Scientist: The target is glutamate 5-kinase from the Terrabacteria group, possibly a single domain of it: MGTRFFSRDQGLGAFKLWLLHGKPVSGRVYVDEGAARAVCCNASLLPVGITGVEGSFSAGDAVSVCDQEGRELARGIVDYSSEELEAVKGLRSQEAAEVLPHTSPDAIHRDYLVLVE

The starting minibinder is: SVEEQLEELARELGRQFERAYRHHRRRRLRARGGAELERVKADTERRLNRHGETYVRGAARILREAAQQ

Folding the sequences together gives this model.
């Protein structure tokens, strides 16, 4: 059963539209293949899966989540500033906690992550 | 004007979504176990849906009142 591919907060229609069309995007976050698959399967985006960061943003800003070819997969609200995310990108959770001990384990929580398509 | 009323409603919706995000981020950072975290996630979805529904009802009211001029 392929129900996971479309269980990504389907009850959030107005929020999805607002995130995709109403809230300005302040930057881009590039992800590896594993993170891209996880995001498409309704998982939160973790710092370990992030390979690049573009733009200047604060926690609470929207960013575009892109694959390695630059294709936008999703949009989401980041729990990190661009500077914080640059510091912890690619690090596993234990390593990230040593660098930024007061931050969320998620770079983008799944409740605030919306697939573009 | 109708356009001005709809724009203001959309800005209010945006502020409500941002407030909901900040509230839930704070709760996620304070959660002390999986059960509490799951309650925070359920509350997030419910709150976002409620704000969205309030927006739709408000927009319909604005349009209905304009049609009665």
């Amino acid at each position: 059963m392929g129900t996971r591919f479309f269980s990504r907060d389907q009850g959030l229609g107005a929020f999805k539209l607002w995130l995709l069309h109403g809230k300005p995007v302040s930057g881009r976050v590039y992800v590896d293949e594993g993170a891209a698959r996880a995001v498409c399967c309704n998982a939160s985006l973790l710092p370990v899966g992030i390979t690049g960061v573009e733009g200047s943003f604060s926690a609470g800003d929207a960013v575009s989540v892109c694959d390695q070819e630059g294709r936008e997969l999703a949009r989401g609200i980041v729990d990190y500033s661009s500077e914080e995310l640059e510091a912890v990108k690619g690090l596993r959770s234990q390593e990230a906690a040593e660098v930024l001990p007061h931050t969320s384990p998620d770079a983008i929580h799944r409740d605030y992550l919306v697939l573009v398509e | 004007s109708v356009e001005e009323q709809l724009e203001e409603l959309a800005r209010e919706l945006g502020r409500q979504f941002e407030r909901a995000y900040r509230h839930h981020r704070r709760r996620r950072l304070r959660a002390r176990g999986g059960a509490e975290l799951e309650r925070v996630k359920a509350d997030t979805e419910r709150r976002l849906n409620r704000h969205g529904e309030t927006y739709v009802r408000g927009a319909a009211r604005i349009l209905r009142e304009a049609a009665q001029q």

Colleague: Every structure and every effect on binding here comes from a computed prediction, not from measurement.

Scientist: The first step is Tyr21Met/Arg28Lys, in the binder's first helix. What happens?

Colleague: It is predicted to impair binding severely. Tyr21 lies against target Gly60, Ile77 and Tyr112 and hydrogen-bonds to Asp79 and the Val78 backbone, while Arg28 forms a salt bridge with target Asp79. The variant cannot be placed reliably. Methionine lacks the ring and hydroxyl, a plausible cause, though the lysine may contribute.

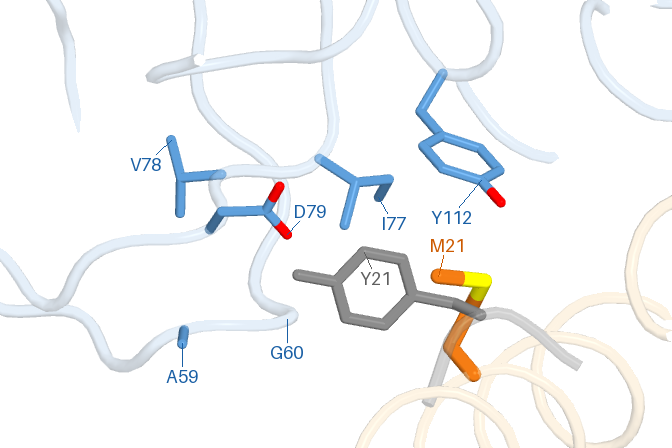
Tyr21Met near target Gly60, Ile77, Val78, Asp79 and Tyr112, with the old side chain gray, the new one orange and target residues blue. Throughout, dashed lines are the polar contacts of just the one model drawn; the description keeps to bonds found in a majority of the models.

Scientist: What about Asn49Asp, in the second helix?

Colleague: That is predicted to be tolerated, and the baseline stays. Asn49 hydrogen-bonds to the backbone of target Gly11 and rests on Leu12, whereas aspartate only grazes both. Those contacts apparently matter little here.

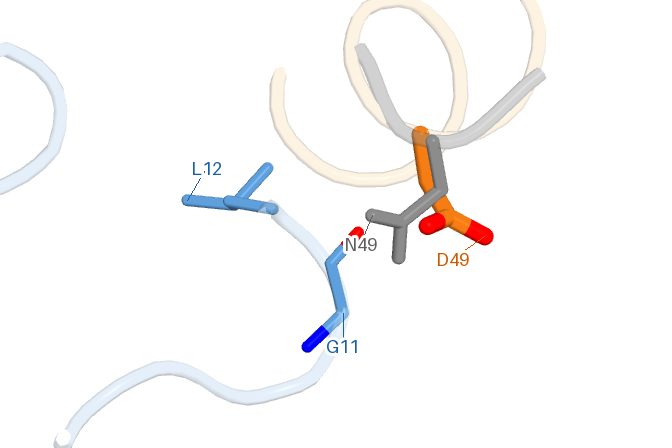
Asn49Asp beside target Gly11 and Leu12.

Scientist: And Arg28Gln/Glu45Tyr, one mutation in each helix?

Colleague: The pair is predicted to be damaging. Arg28 pairs with target Asp79 and leans on His109, and Glu45 touches target Leu12. The new contacts are uncertain, but neutral glutamine cannot form a salt bridge, which may explain part of the loss.

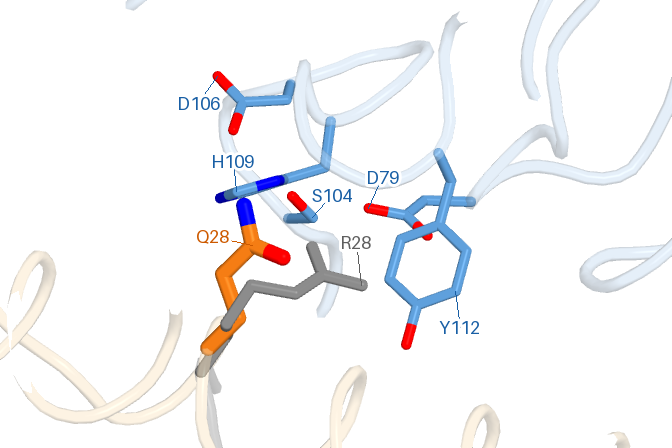
Arg28Gln laid onto the earlier design's pose, near target Asp79, Ser104 and His109.

Scientist: How does Arg28Phe/Lys41Thr fare?

Colleague: It is predicted to impair binding greatly. Both original residues touch target His109, and Lys41, in the second helix, sits near the like charge of target Arg110. No dependable arrangement emerges. Any relief from removing that repulsion seems outweighed, perhaps by losing the salt bridge to target Asp79.

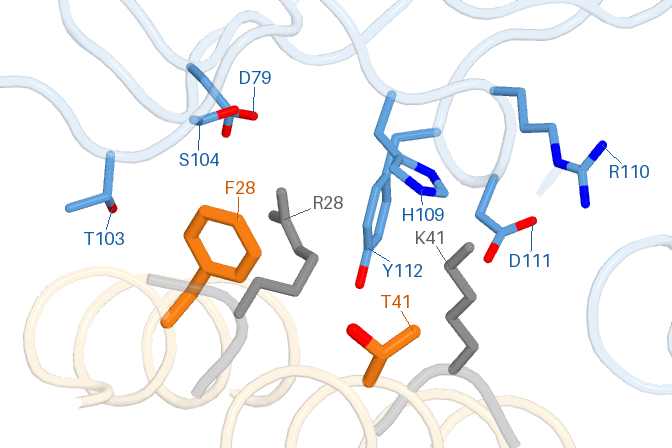
Arg28Phe/Lys41Thr with target Asp79, His109, Arg110 and Asp111.

Scientist: What does Glu18Asp/Gly58Leu do?

Colleague: It is predicted to leave binding about the same, so it isn't kept. In the first helix, the shorter Asp18 still meets target Trp18 and forms the salt bridge with Lys23. Position 58, in the second helix, has no lasting target contact either way. Binder Asn49 slips off target Leu12.

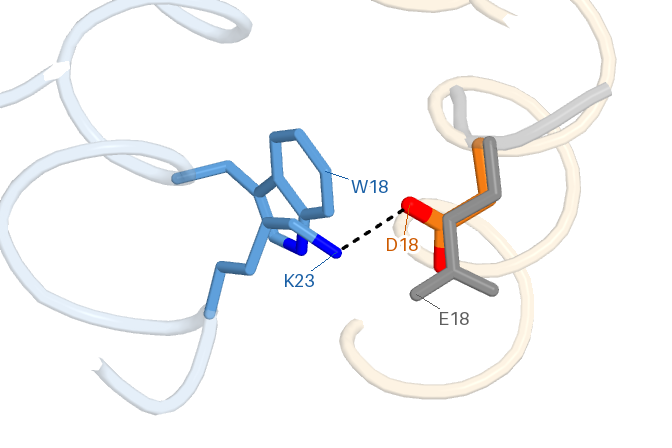
Glu18Asp beside target Trp18 and Lys23.

Scientist: The next step is Tyr21Arg/Arg25Asn, both in the first helix.

Colleague: That is predicted to be highly damaging. Arg25 holds target Asp79 through a salt bridge and a hydrogen bond to its backbone. The variant's placement is unclear, but asparagine lacks that reach and charge, and arginine probably fits poorly where the Tyr21 ring meets target Ile77 and Tyr112.

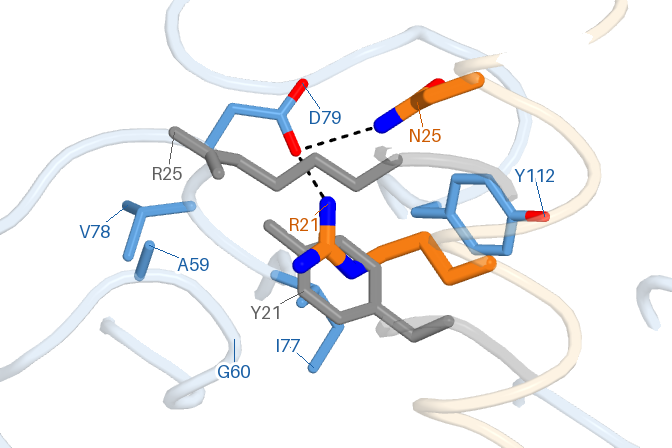
Tyr21Arg/Arg25Asn among target Ala59, Ile77, Asp79 and Tyr112.

Scientist: And Glu18Asp/His24Asp, in the same helix?

Colleague: This is predicted to improve binding, and it becomes the baseline. His24 only brushes target Tyr112, whereas Asp24 sits against it and forms a hydrogen bond, although binder Thr44 loses its packing there. Asp18 keeps its contacts with target Trp18 and Lys23. A carboxylate is a good partner for a tyrosine hydroxyl, so Asp24 may be responsible, but it is never tested alone.

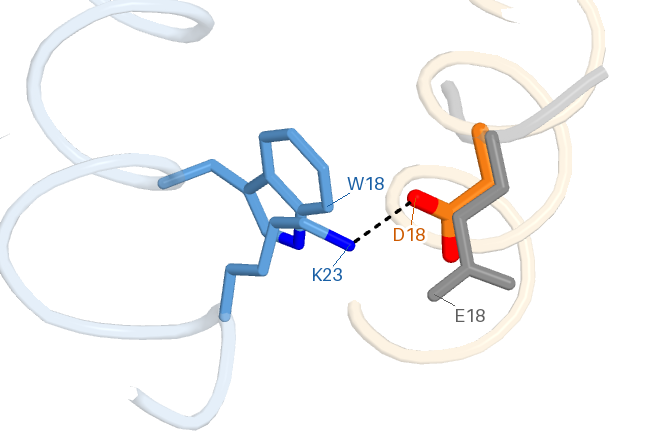
Glu18Asp with target Trp18 and Lys23.

Scientist: From that baseline, what about Asp24Trp/Val56Ser?

Colleague: Binding is predicted to be much impaired, with no trustworthy placement. Bulky tryptophan may disrupt the fit that Asp24 has with target Tyr112. Val56, in the second helix, only skims target Gln10, but serine there could affect the binder's own packing.

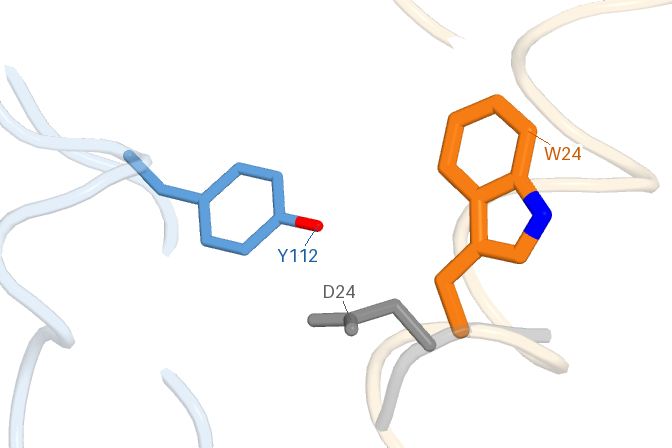
Asp24Trp laid onto the earlier design's pose, beside target Tyr112.

Scientist: What comes of Arg25Trp/Arg28Phe?

Colleague: It is predicted to be severely damaging. In this baseline Arg25 touches target Ala59 and hydrogen-bonds to the Asp79 backbone, while Arg28 supplies the salt bridge. The new contacts can't be read, but aromatic rings presumably suit this acidic spot less well than arginines.

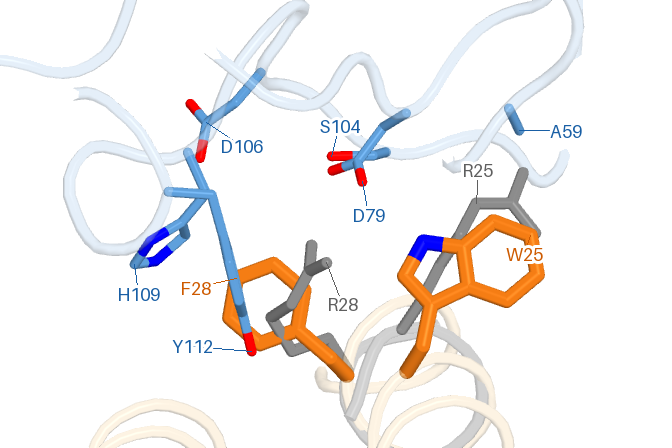
Arg25Trp/Arg28Phe laid onto the earlier design's pose, near target Ala59, Asp79 and His109.

Scientist: How about Asp18Gln/Asn49Trp?

Colleague: That step is predicted to impair binding. Gln18 stays on target Trp18 but trades the Lys23 salt bridge for a hydrogen bond to the Gly60 backbone. Asn49 touches target Arg8 here; Trp49 also reaches target Ser7 and Gly11 and hydrogen-bonds to the Ser7 backbone. Binder Arg25 gains a salt bridge with target Asp79. The added contacts don't explain the decline, though the lost charge pair might.

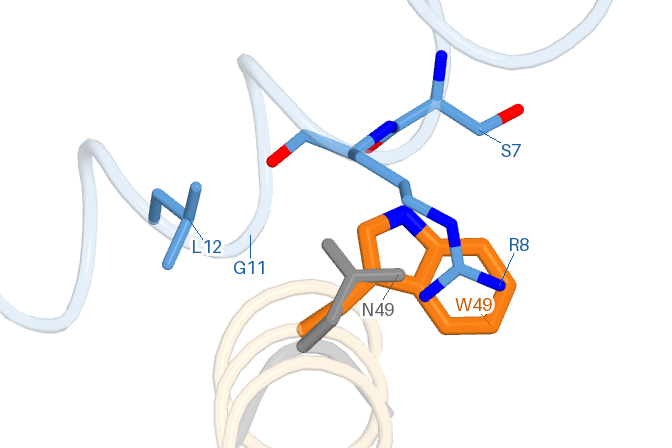
Asn49Trp with target Ser7, Arg8, Gly11 and Leu12.

Scientist: And Gly14Leu/Asp24Val, both in the first helix?

Colleague: Together they are predicted to be very damaging, leaving the binder's position uncertain. Gly14 lies at the edge of target Trp18, where leucine might crowd it, and valine cannot reproduce the hydrogen bond between Asp24 and target Tyr112. Either could matter.

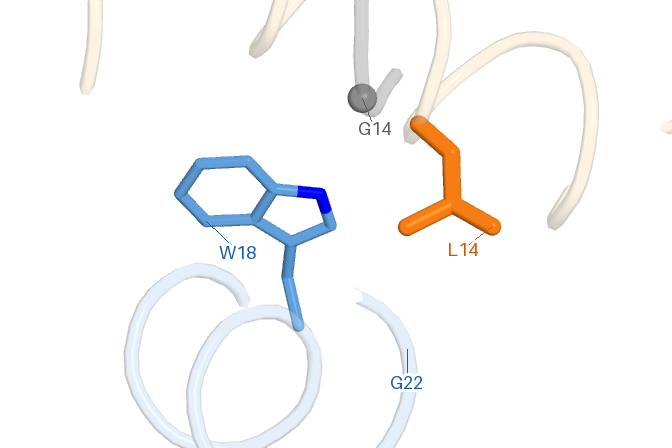
Gly14Leu near target Trp18 and Gly22.

Scientist: What does His23Leu/Lys41Arg give?

Colleague: It is predicted to be advantageous, and both mutations join the baseline. Position 23, in the first helix, makes no consistent target contact before or after, and Arg41 remains near the positive target Arg110. Binder Glu45 settles on target Leu12 and loses an unfavorable approach to Asp111. That shift may help, but the mutated residues' own contacts don't account for the gain.

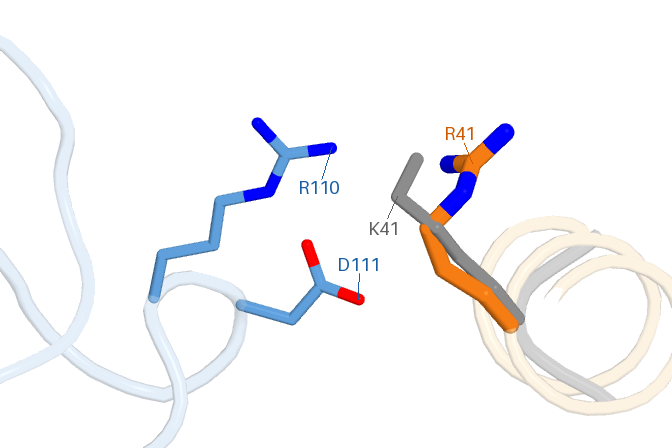
Lys41Arg beside target Arg110 and Asp111.

Scientist: Then comes Arg25Asn/Arg41Phe.

Colleague: It is predicted to impair binding sharply, and no reliable complex results. Phenylalanine removes a like charge near target Arg110, but asparagine is probably too short to replace Arg25 against target Ala59 and the Asp79 backbone. The two effects can't be separated.

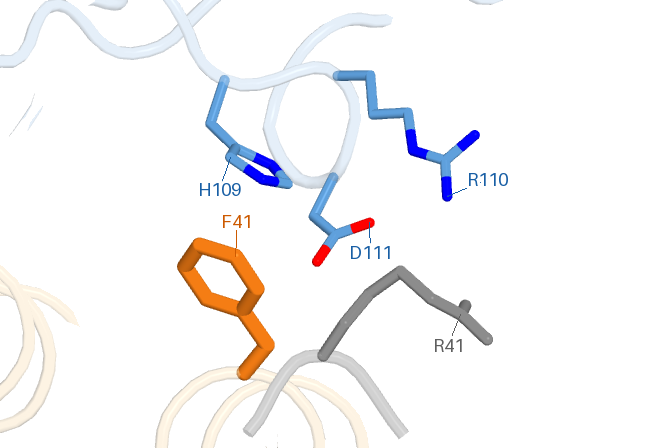
Arg41Phe with target His109, Arg110 and Asp111.

Scientist: What about Gly52Tyr, in the second helix?

Colleague: This single mutation is predicted to improve binding greatly, and it is carried forward. Glycine hardly reaches target Gly11 and Ala14, whereas tyrosine lies against Gln10 and Ala14 on that target helix. The ring likely fills vacant space. Binder Tyr21, Arg25 and Leu48 also gain packing on target Phe15, Asp79 and Gly11 respectively, suggesting a closer overall fit, although binder Glu45 leaves target Leu12.

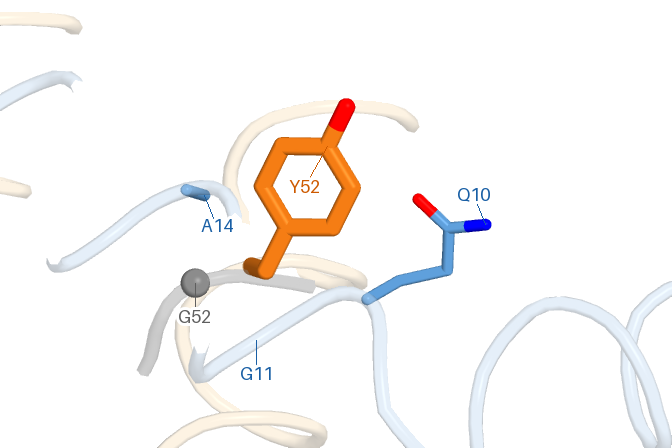
Gly52Tyr near target Gln10, Gly11 and Ala14.

Scientist: And Arg41Lys/Tyr52Met?

Colleague: That is predicted to be strongly damaging. In this baseline Arg41 forms a salt bridge with target Asp111, while Tyr52 covers target Gln10 and Ala14. The variant has no clear placement. Lysine may bridge less well, and flexible methionine may be a poor substitute for a broad ring.

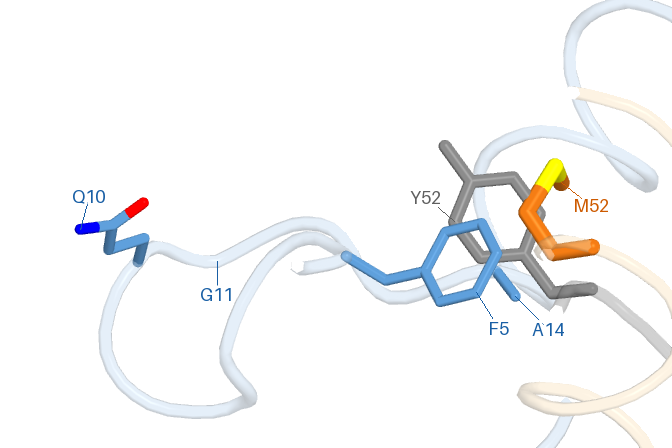
Tyr52Met among target Phe5, Gln10, Gly11 and Ala14.

Scientist: How does Arg41Met/Thr44Ile fare, in the second helix?

Colleague: It is predicted to impair binding heavily. Met41 rests on target His109 and Asp111, escaping the Arg110 repulsion but giving up the salt bridge. Position 44 only grazes target Tyr112 either way. Binder Tyr21, Asp24 and Leu48 lose packing on target Phe15, Tyr112 and Gly11 respectively, so the interface seems to loosen, even though Arg25 gains a salt bridge with target Asp79.

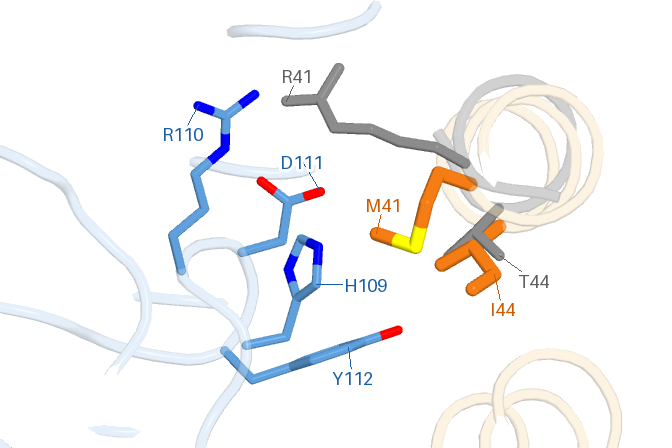
Arg41Met/Thr44Ile with target His109, Arg110, Asp111 and Tyr112.

Scientist: Which design is best overall?

Colleague: The one carrying Glu18Asp/His23Leu/His24Asp/Lys41Arg/Gly52Tyr, which is predicted to bind far better than the start and has a confidently modelled interface: SVEEQLEELARELGRQFDRAYRLDRRRRLRARGGAELERVRADTERRLNRHYETYVRGAARILREAAQQ

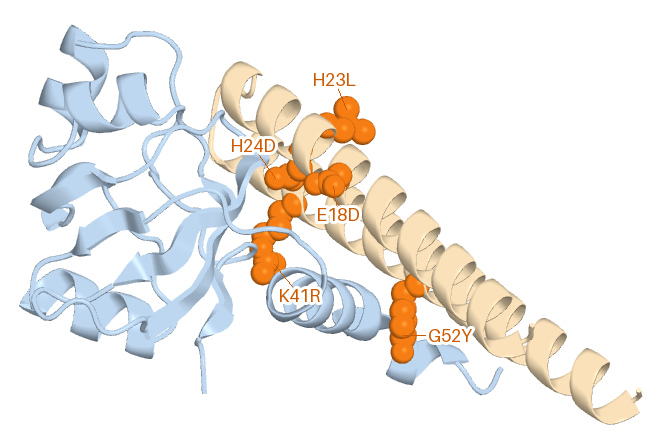
The whole final complex, with the target pale blue, the binder pale orange and side chains that differ from the start as orange spheres.

Scientist: So what does this target want from a binder?

Colleague: On the binder's first helix, the predictions favor tyrosine at 21, packing among target Phe15, Ile77 and Tyr112 while hydrogen-bonding to Val78 and Asp79. They favor arginines at 25 and 28 around target Asp79, aspartate at 24 for target Tyr112, and either acidic residue at 18 for target Lys23. Binder Phe17, never varied, covers target Ala14, Phe15 and Trp18.

On the second helix, the clearest preference is tyrosine at 52, against target Gln10 and Ala14. Leu48, also unvaried, adds hydrophobic contact with target Leu12 and Phe15, and arginine at 41 appears to suit target Asp111 despite nearby Arg110. Position 49 tolerates aspartate in the starting design.

The predictions argue against removing the binder's arginines near target Asp79, replacing Tyr21 or Tyr52, or putting hydrophobic side chains at 24 or 41. Those warnings all come from paired mutations, so each position's share remains an inference.